Scientist: How does an antibody grip a surface where greasy side chains lie among acidic ones, spread over loops, strands and a helix? That is the problem at this site on a type II toxin-antitoxin system MqsA family antitoxin from Bacillota.

The target is: MDCFLCKGKLTESTTTYVADLGNIIVIVKNVPCHKCIQCGEESFSGTVVAQLERIVDQLRSTLTEIAVVNYDNRAA

The starting antibody Fv is: VH: QVQLVQSGAEVKKPGASVKVSCKAFGYEFKFLTIHWVRQAPGQGLEWVGWIRILFGSTRYAQKFQGRVTMTRDTSISTAYMELSRLRSDDTAVYYCARSASYKSNILASWGQGTMVTVSS VL: DIQMTQSPSSVSASVGDRVTIACQASQYIYNNLNWYQQRPGKAPQLLIYAASNLKSGVPSRFSGSGSGTDFTLTINSLQPEDFATYYCQQSRFYPLTFGGGTKLEIK

Predicted starting complex, target first:
Amino acid sequence: MDCFLCKGKLTESTTTYVADLGNIIVIVKNVPCHKCIQCGEESFSGTVVAQLERIVDQLRSTLTEIAVVNYDNRAA
Amino acid sequence: QVQLVQSGAEVKKPGASVKVSCKAFGYEFKFLTIHWVRQAPGQGLEWVGWIRILFGSTRYAQKFQGRVTMTRDTSISTAYMELSRLRSDDTAVYYCARSASYKSNILASWGQGTMVTVSS
Amino acid sequence: DIQMTQSPSSVSASVGDRVTIACQASQYIYNNLNWYQQRPGKAPQLLIYAASNLKSGVPSRFSGSGSGTDFTLTINSLQPEDFATYYCQQSRFYPLTFGGGTKLEIK
Repeated sequence: MDCFLCKGKLTESTTTYVADLGNIIVIVKNVPCHKCIQCGEESFSGTVVAQLERIVDQLRSTLTEIAVVNYDNRAA
Repeated sequence: QVQLVQSGAEVKKPGASVKVSCKAFGYEFKFLTIHWVRQAPGQGLEWVGWIRILFGSTRYAQKFQGRVTMTRDTSISTAYMELSRLRSDDTAVYYCARSASYKSNILASWGQGTMVTVSS
Repeated sequence: DIQMTQSPSSVSASVGDRVTIACQASQYIYNNLNWYQQRPGKAPQLLIYAASNLKSGVPSRFSGSGSGTDFTLTINSLQPEDFATYYCQQSRFYPLTFGGGTKLEIK
């Protein structure tokens, strides 16, 4: 598997995902990603994207202005 | 190969609405983001907003807030941008572009553009 | 909003020349600067992302440099297909913003 932009090698890594929805900011830490060793570009698998959107969607109903969660506590 | 194919040119009167489509080929449409960018004749590029396809969340540039709506239909791999209450200064070529990755704001692949002309 | 200032607005050059285009951001954007080429009548195409990375398939005569607020696109040994308009774009802050463009014309 290679980087879409530069064709460099990908390595497994983690990153912080931030969603600013206007009324709430959701921060998801330790999100699995692939990072290009050549250009540093980060990408998520489709499974991770689906889980991120699910996590964000669940948190928008909690009546808070900011939420900081860990991906691992929500993936399962 | 990644390809974005847009709907054809439109001529509209002031006050009308326009809906431009952008059909995606060659990648997993639902896991990425489509941006919309416009270019008035002889002018530069202006970002309109994006839609994250999977759940349809959107972000618009403030100047378009309240007039633009971005949607998608994942069953036919198509994104849409609708702009309402058109004015003559909305005359432009409207491009869709695919992000490089889910969270990226790098516009990696572009549609051919859709000319929208607003005249009375 | 982040203002992106490109200079020059146009440049005339000959095949084989070296051309440098500057882009300045009104605020610090780290390396979040992308370059696009737009040939007449065509959509823009990504050339360089994150200040200095060439998109796969882009000729090595293109290079990008800079960080923070000051960025440069360099084209070594111009080819006939390089006569186009070039745009910088910051990708750090919303709304995403583009420079005014630099039109590169044949002399």

Colleague: It has to cover nonpolar groups without leaving buried charges unpartnered. All structures and outcomes here are computed predictions, not measurements. Numbering runs sequentially along each chain, not by an antibody scheme.

Scientist: Call the best design so far the parent sequence. What does methionine in place of heavy-chain Arg98 do?

Colleague: Predicted binding is about unchanged, so the parent sequence stays. Both side chains rest against target Phe4, suggesting that this contact needs no charge.

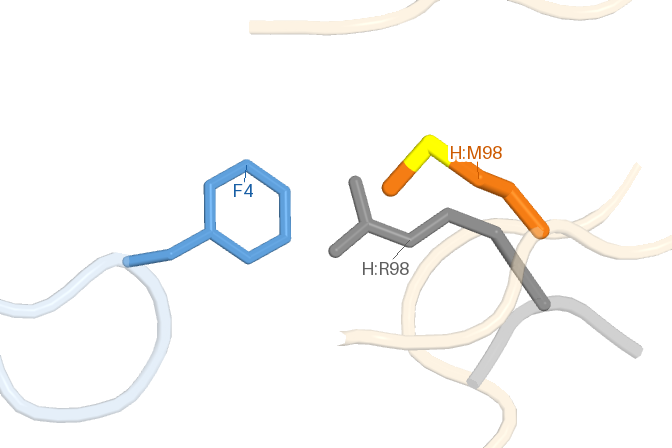
Methionine (orange) in place of heavy-chain Arg98 (gray), beside target Phe4 (blue). The close-ups each come from a single predicted structure, whose polar contacts are dashed; the text follows the consensus of the predictions, so the two can differ.

Scientist: And threonine in place of heavy-chain Lys30, with asparagine in place of heavy-chain Phe31?

Colleague: The calculation has no real preference, and neither swap is kept. Position 30 makes no lasting contact either way. The phenylalanine lies against target Gly46, whereas asparagine only grazes Gly46 and Val49.

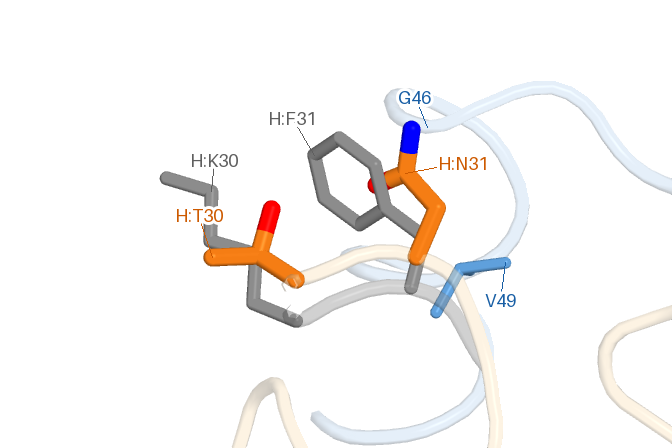
Heavy-chain swaps to Thr30 and Asn31, with target Gly46 and Val49.

Scientist: What about glutamine in place of heavy-chain Phe31, tryptophan in place of heavy-chain Tyr102 and phenylalanine in place of light-chain Lys55?

Colleague: That variant is predicted to bind about as well, and is set aside. Tryptophan keeps target Tyr17 and Phe44 but loses Val49 and the hydrogen bond to Glu53. Glutamine bonds to the target's Phe44 backbone and phenylalanine covers its Phe4 and Leu5, which may compensate.

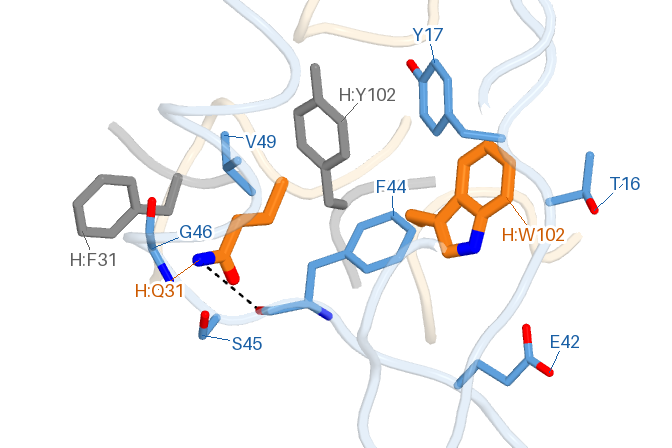
Heavy-chain swaps to Gln31 and Trp102, with target Tyr17, Phe44 and Val49.

Scientist: Leucine in place of heavy-chain Ala108, with tryptophan in place of heavy-chain Ser109?

Colleague: The pair is predicted to bind worse and is dropped. Alanine sits against target Phe4, which serine just brushes. The larger side chains may crowd that loop, but the variant has no reliable modelled placement to check.

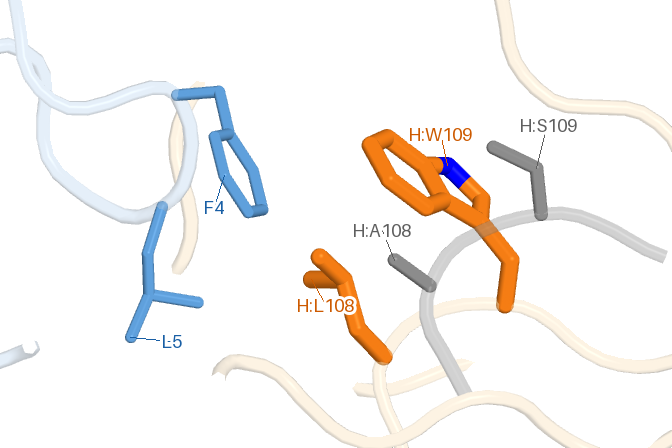
Heavy-chain swaps to Leu108 and Trp109, with target Phe4 and Leu5.

Scientist: How about leucine in place of heavy-chain Phe55 and valine in place of heavy-chain Ala108?

Colleague: The prediction is roughly level, so the parent sequence stands. Leucine meets target Glu53 as phenylalanine does, and valine reaches target Leu5 as well as Phe4. Modest growth at 108 seems tolerated.

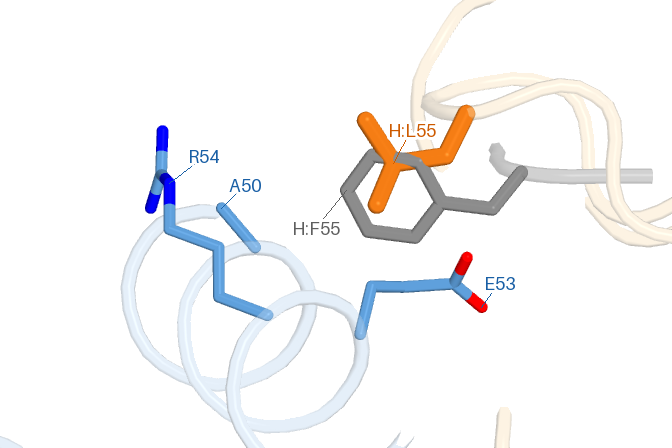
Leucine in place of heavy-chain Phe55, with target Ala50, Glu53 and Arg54.

Scientist: And tyrosine in place of heavy-chain Lys103?

Colleague: It is predicted to bind better and becomes the parent sequence. In this CDR-H3 position, lysine forms a salt bridge with target Glu42 and a hydrogen bond with Thr15. Tyrosine gives those up, keeps target Phe44, adds Tyr17 and Leu52, and hydrogen-bonds to Glu53. Burying a ring probably repays the loss, although heavy-chain Tyr102 cedes its contacts with both target aromatics.

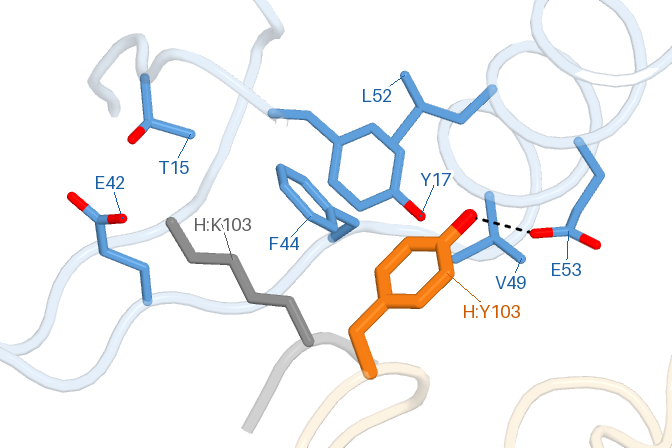
Tyrosine in place of heavy-chain Lys103, with target Tyr17, Glu42, Phe44, Leu52 and Glu53.

Scientist: In the heavy chain, what of aspartate in place of Phe31, tryptophan in place of Tyr102 and serine in place of Tyr103?

Colleague: The calculation strongly disfavors this variant, and it is discarded. The antibody shifts, and aspartate bonds to the target's Phe44 backbone. Tryptophan takes over target Tyr17 and Phe44, while serine holds nothing steadily. Neither hydrogen-bonds to target Glu53, one possible cost.

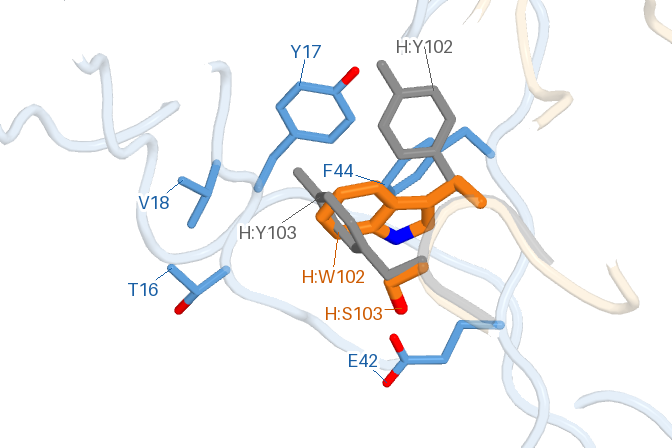
Heavy-chain swaps to Trp102 and Ser103 near target Tyr17 and Phe44, with the old binder overlaid on the new pose.

Scientist: Also in the heavy chain, leucine in place of Tyr102, asparagine in place of Tyr103 and valine in place of Ile106?

Colleague: Predicted binding is far worse, so none is kept. In a shifted pose, leucine meets target Tyr17 and Phe44, asparagine retains only Tyr17, and the shorter valine loses target Leu5. Thinner packing on two patches may be responsible.

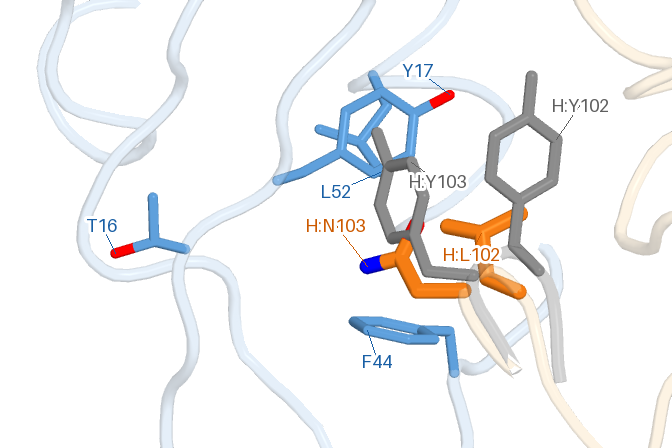
Heavy-chain swaps to Leu102 and Asn103 near target Tyr17, Phe44 and Leu52, with the old binder overlaid on the new pose.

Scientist: What does arginine in place of light-chain Lys55 do?

Colleague: It makes little predicted difference, and the parent sequence stays. Arginine keeps the charge and settles against target Leu5, which lysine only skims.

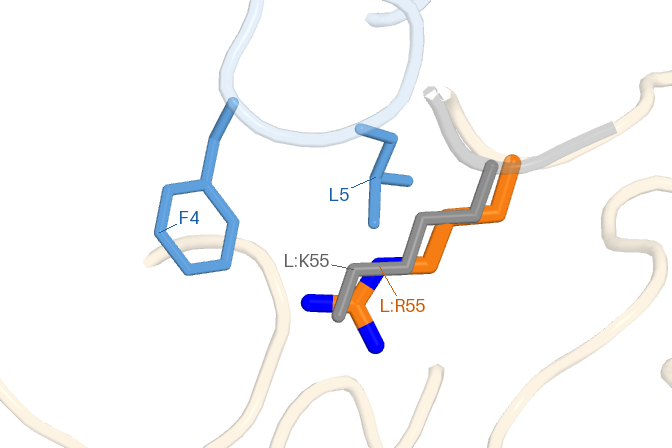
Arginine in place of light-chain Lys55, with target Phe4 and Leu5.

Scientist: And in the heavy chain, aspartate in place of Phe31, threonine in place of Ser57 and lysine in place of Tyr103?

Colleague: That set is disfavored by the calculation and dropped. The antibody moves, with aspartate bonding to the target's Phe44 backbone and threonine grazing its Asp20 and Leu21. Lysine regains the salt bridge to target Glu42 but forfeits tyrosine's packing, consistent with their earlier comparison.

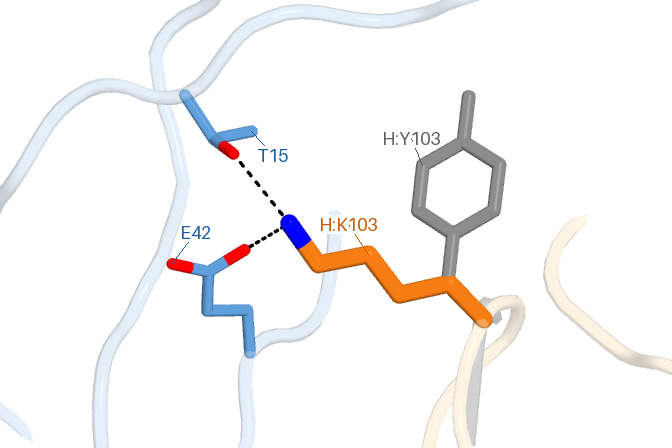
Lysine in place of heavy-chain Tyr103 near target Thr15 and Glu42, with the old binder overlaid on the new pose.

Scientist: Arginine in place of heavy-chain Phe31, with phenylalanine in place of light-chain Lys55?

Colleague: This variant is predicted to bind worse and is not kept. Arginine retains target Gly46 and bonds to the Phe44 backbone, while the new phenylalanine leans on target Leu5. Heavy-chain Val2 loses target Phe4, but the contacts offer no clear explanation.

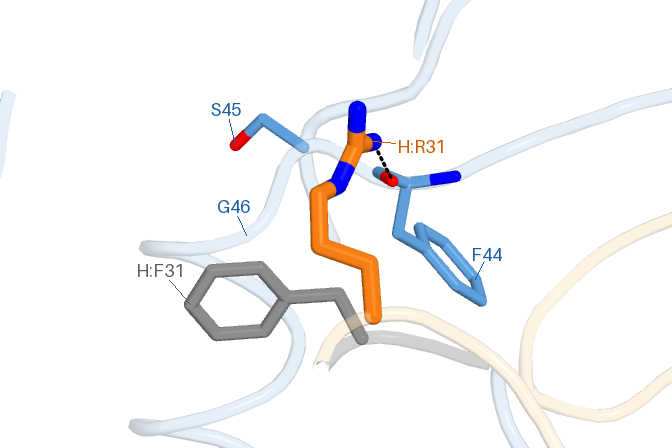
Arginine in place of heavy-chain Phe31, with target Phe44, Ser45 and Gly46.

Scientist: What about isoleucine in place of heavy-chain Trp50, serine in place of heavy-chain Tyr103 and arginine in place of light-chain Lys55?

Colleague: The calculation favors it, and all three enter the parent sequence. Serine keeps only target Tyr17, arginine makes glancing contacts, and position 50 has no stable contact before or after. However, heavy-chain Phe55 gains a backbone hydrogen bond to target Glu53 and reaches Arg54. Removing bulk may let CDR-H2 settle against the helix, though no single swap can take credit. Unlike the earlier serine variant, this one retains heavy-chain Phe31 and Tyr102.

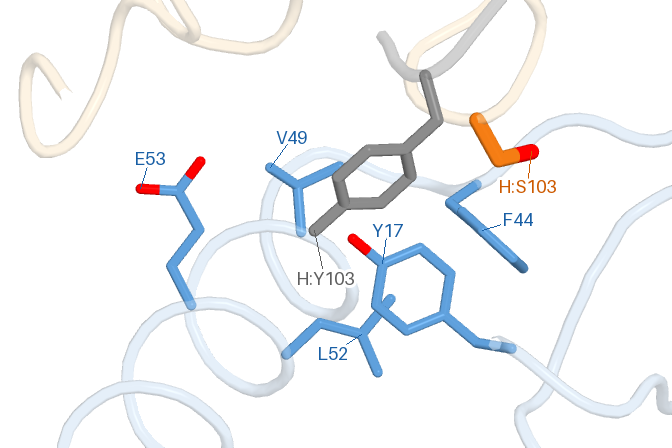
Serine in place of heavy-chain Tyr103, with target Tyr17, Phe44, Leu52 and Glu53.

Scientist: And aspartate in place of heavy-chain Glu28, with isoleucine in place of heavy-chain Ser57?

Colleague: Together they are predicted to bind better, and both are carried forward. Isoleucine lies against target Val56 and Asp57, where serine has no lasting contact, and heavy-chain Arg59 gains target Leu21 and Gly22. Position 28 stays unengaged, so added packing is the likelier cause, though the swaps are not separated.

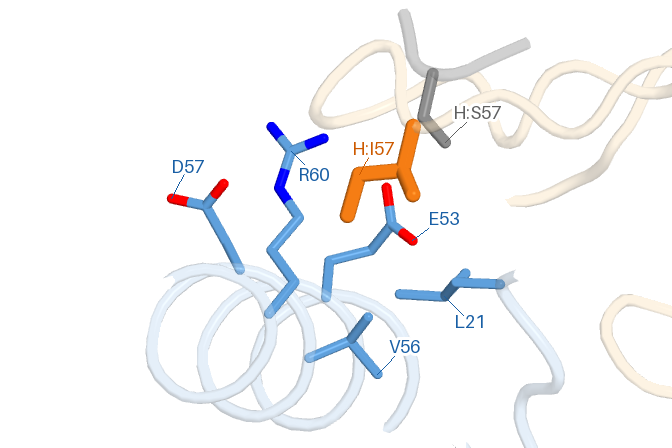
Isoleucine in place of heavy-chain Ser57, with target Leu21, Val56 and Asp57.

Scientist: How about threonine in place of both heavy-chain Tyr102 and Ser104, with glutamine in place of light-chain Asn53?

Colleague: It is heavily disfavored by the calculation, so the parent sequence stands. No dependable pose emerges. The serine and asparagine scarcely meet the target, whereas the tyrosine spans target Tyr17, Phe44, Val49, Leu52 and Glu53, making its loss the main suspect.

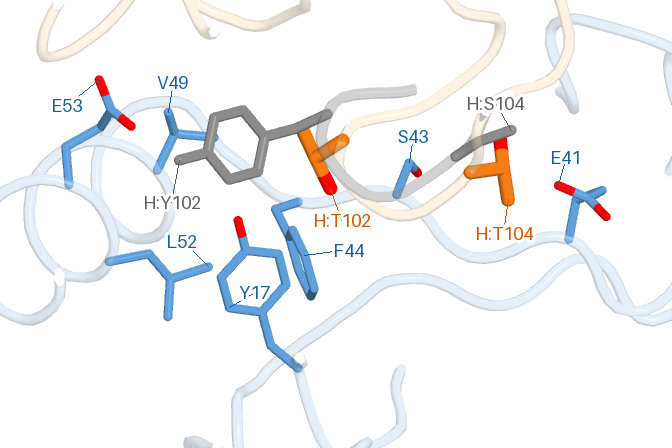
Heavy-chain swaps to Thr102 and Thr104, overlaid on the earlier pose, with target Tyr17, Glu41, Phe44 and Glu53.

Scientist: And tyrosine in place of heavy-chain Phe55, histidine in place of heavy-chain Ser104 and phenylalanine in place of light-chain Asn53?

Colleague: That variant is predicted to bind far worse and is discarded. In the parent sequence, heavy-chain Phe55 lies along target Glu53, Arg54 and Asp57, while the other two brush target Glu41 and Cys39. Every swap adds bulk, but without a trustworthy pose, crowding remains a guess.

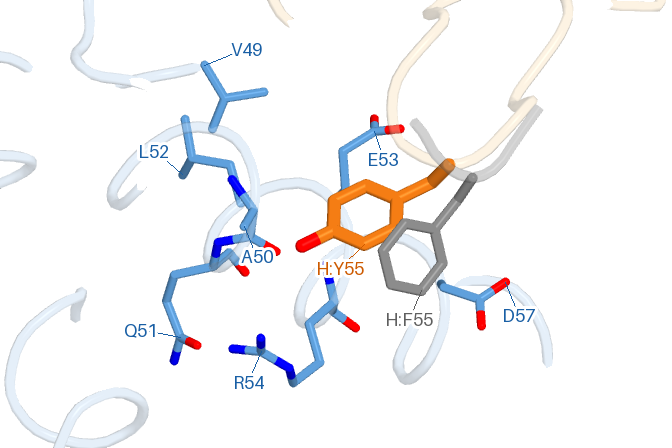
Tyrosine in place of heavy-chain Phe55, overlaid on the earlier pose, with target Glu53, Arg54 and Asp57.

Scientist: Which design comes out best overall?

Colleague: The one with heavy-chain Asp28, Ile50, Ile57 and Ser103 and light-chain Arg55. It is predicted to bind far better than the start, with a confidently modelled interface.

Its sequence is: VH: QVQLVQSGAEVKKPGASVKVSCKAFGYDFKFLTIHWVRQAPGQGLEWVGIIRILFGITRYAQKFQGRVTMTRDTSISTAYMELSRLRSDDTAVYYCARSASYSSNILASWGQGTMVTVSS VL: DIQMTQSPSSVSASVGDRVTIACQASQYIYNNLNWYQQRPGKAPQLLIYAASNLRSGVPSRFSGSGSGTDFTLTINSLQPEDFATYYCQQSRFYPLTFGGGTKLEIK

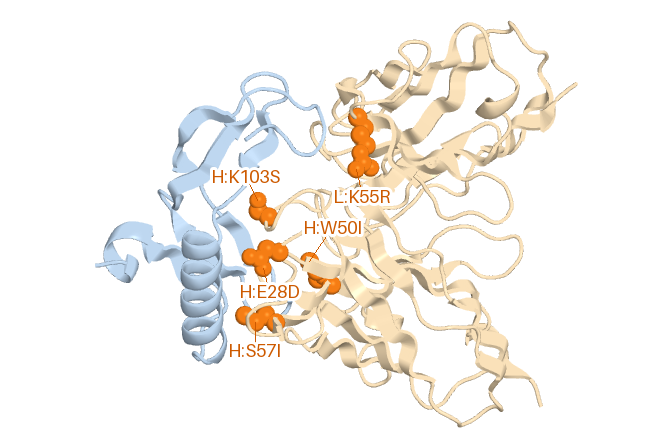
The final complex, with the target pale blue, the binder pale orange and side chains that differ from the start as orange spheres.

Scientist: So what does this target want from a binder?

Colleague: The predictions favor tyrosine at heavy-chain 102, its ring against target Tyr17, Phe44, Val49 and Leu52, with a hydrogen bond to Glu53. At heavy-chain 103, tyrosine is preferred to lysine, and serine does better still when combined with heavy-chain Ile50 and light-chain Arg55.

Along the target helix, the favored design places nonpolar heavy-chain Phe31, Leu54, Phe55 and Ile57, while heavy-chain Arg59 pairs with target Asp20 nearby. Heavy-chain Ala100, Ile106 and Ala108 and light-chain Tyr49 cover the target's Phe4 and Leu5, and light-chain Ser56 bonds to that loop's backbone.

The predictions disfavor combinations that remove the ring at heavy-chain 102, put bulky residues at heavy-chain 108 and 109, or enlarge heavy-chain 55 and 104 along with light-chain 53. Variants with a charge at heavy-chain 31 are also disfavored, though always alongside other swaps.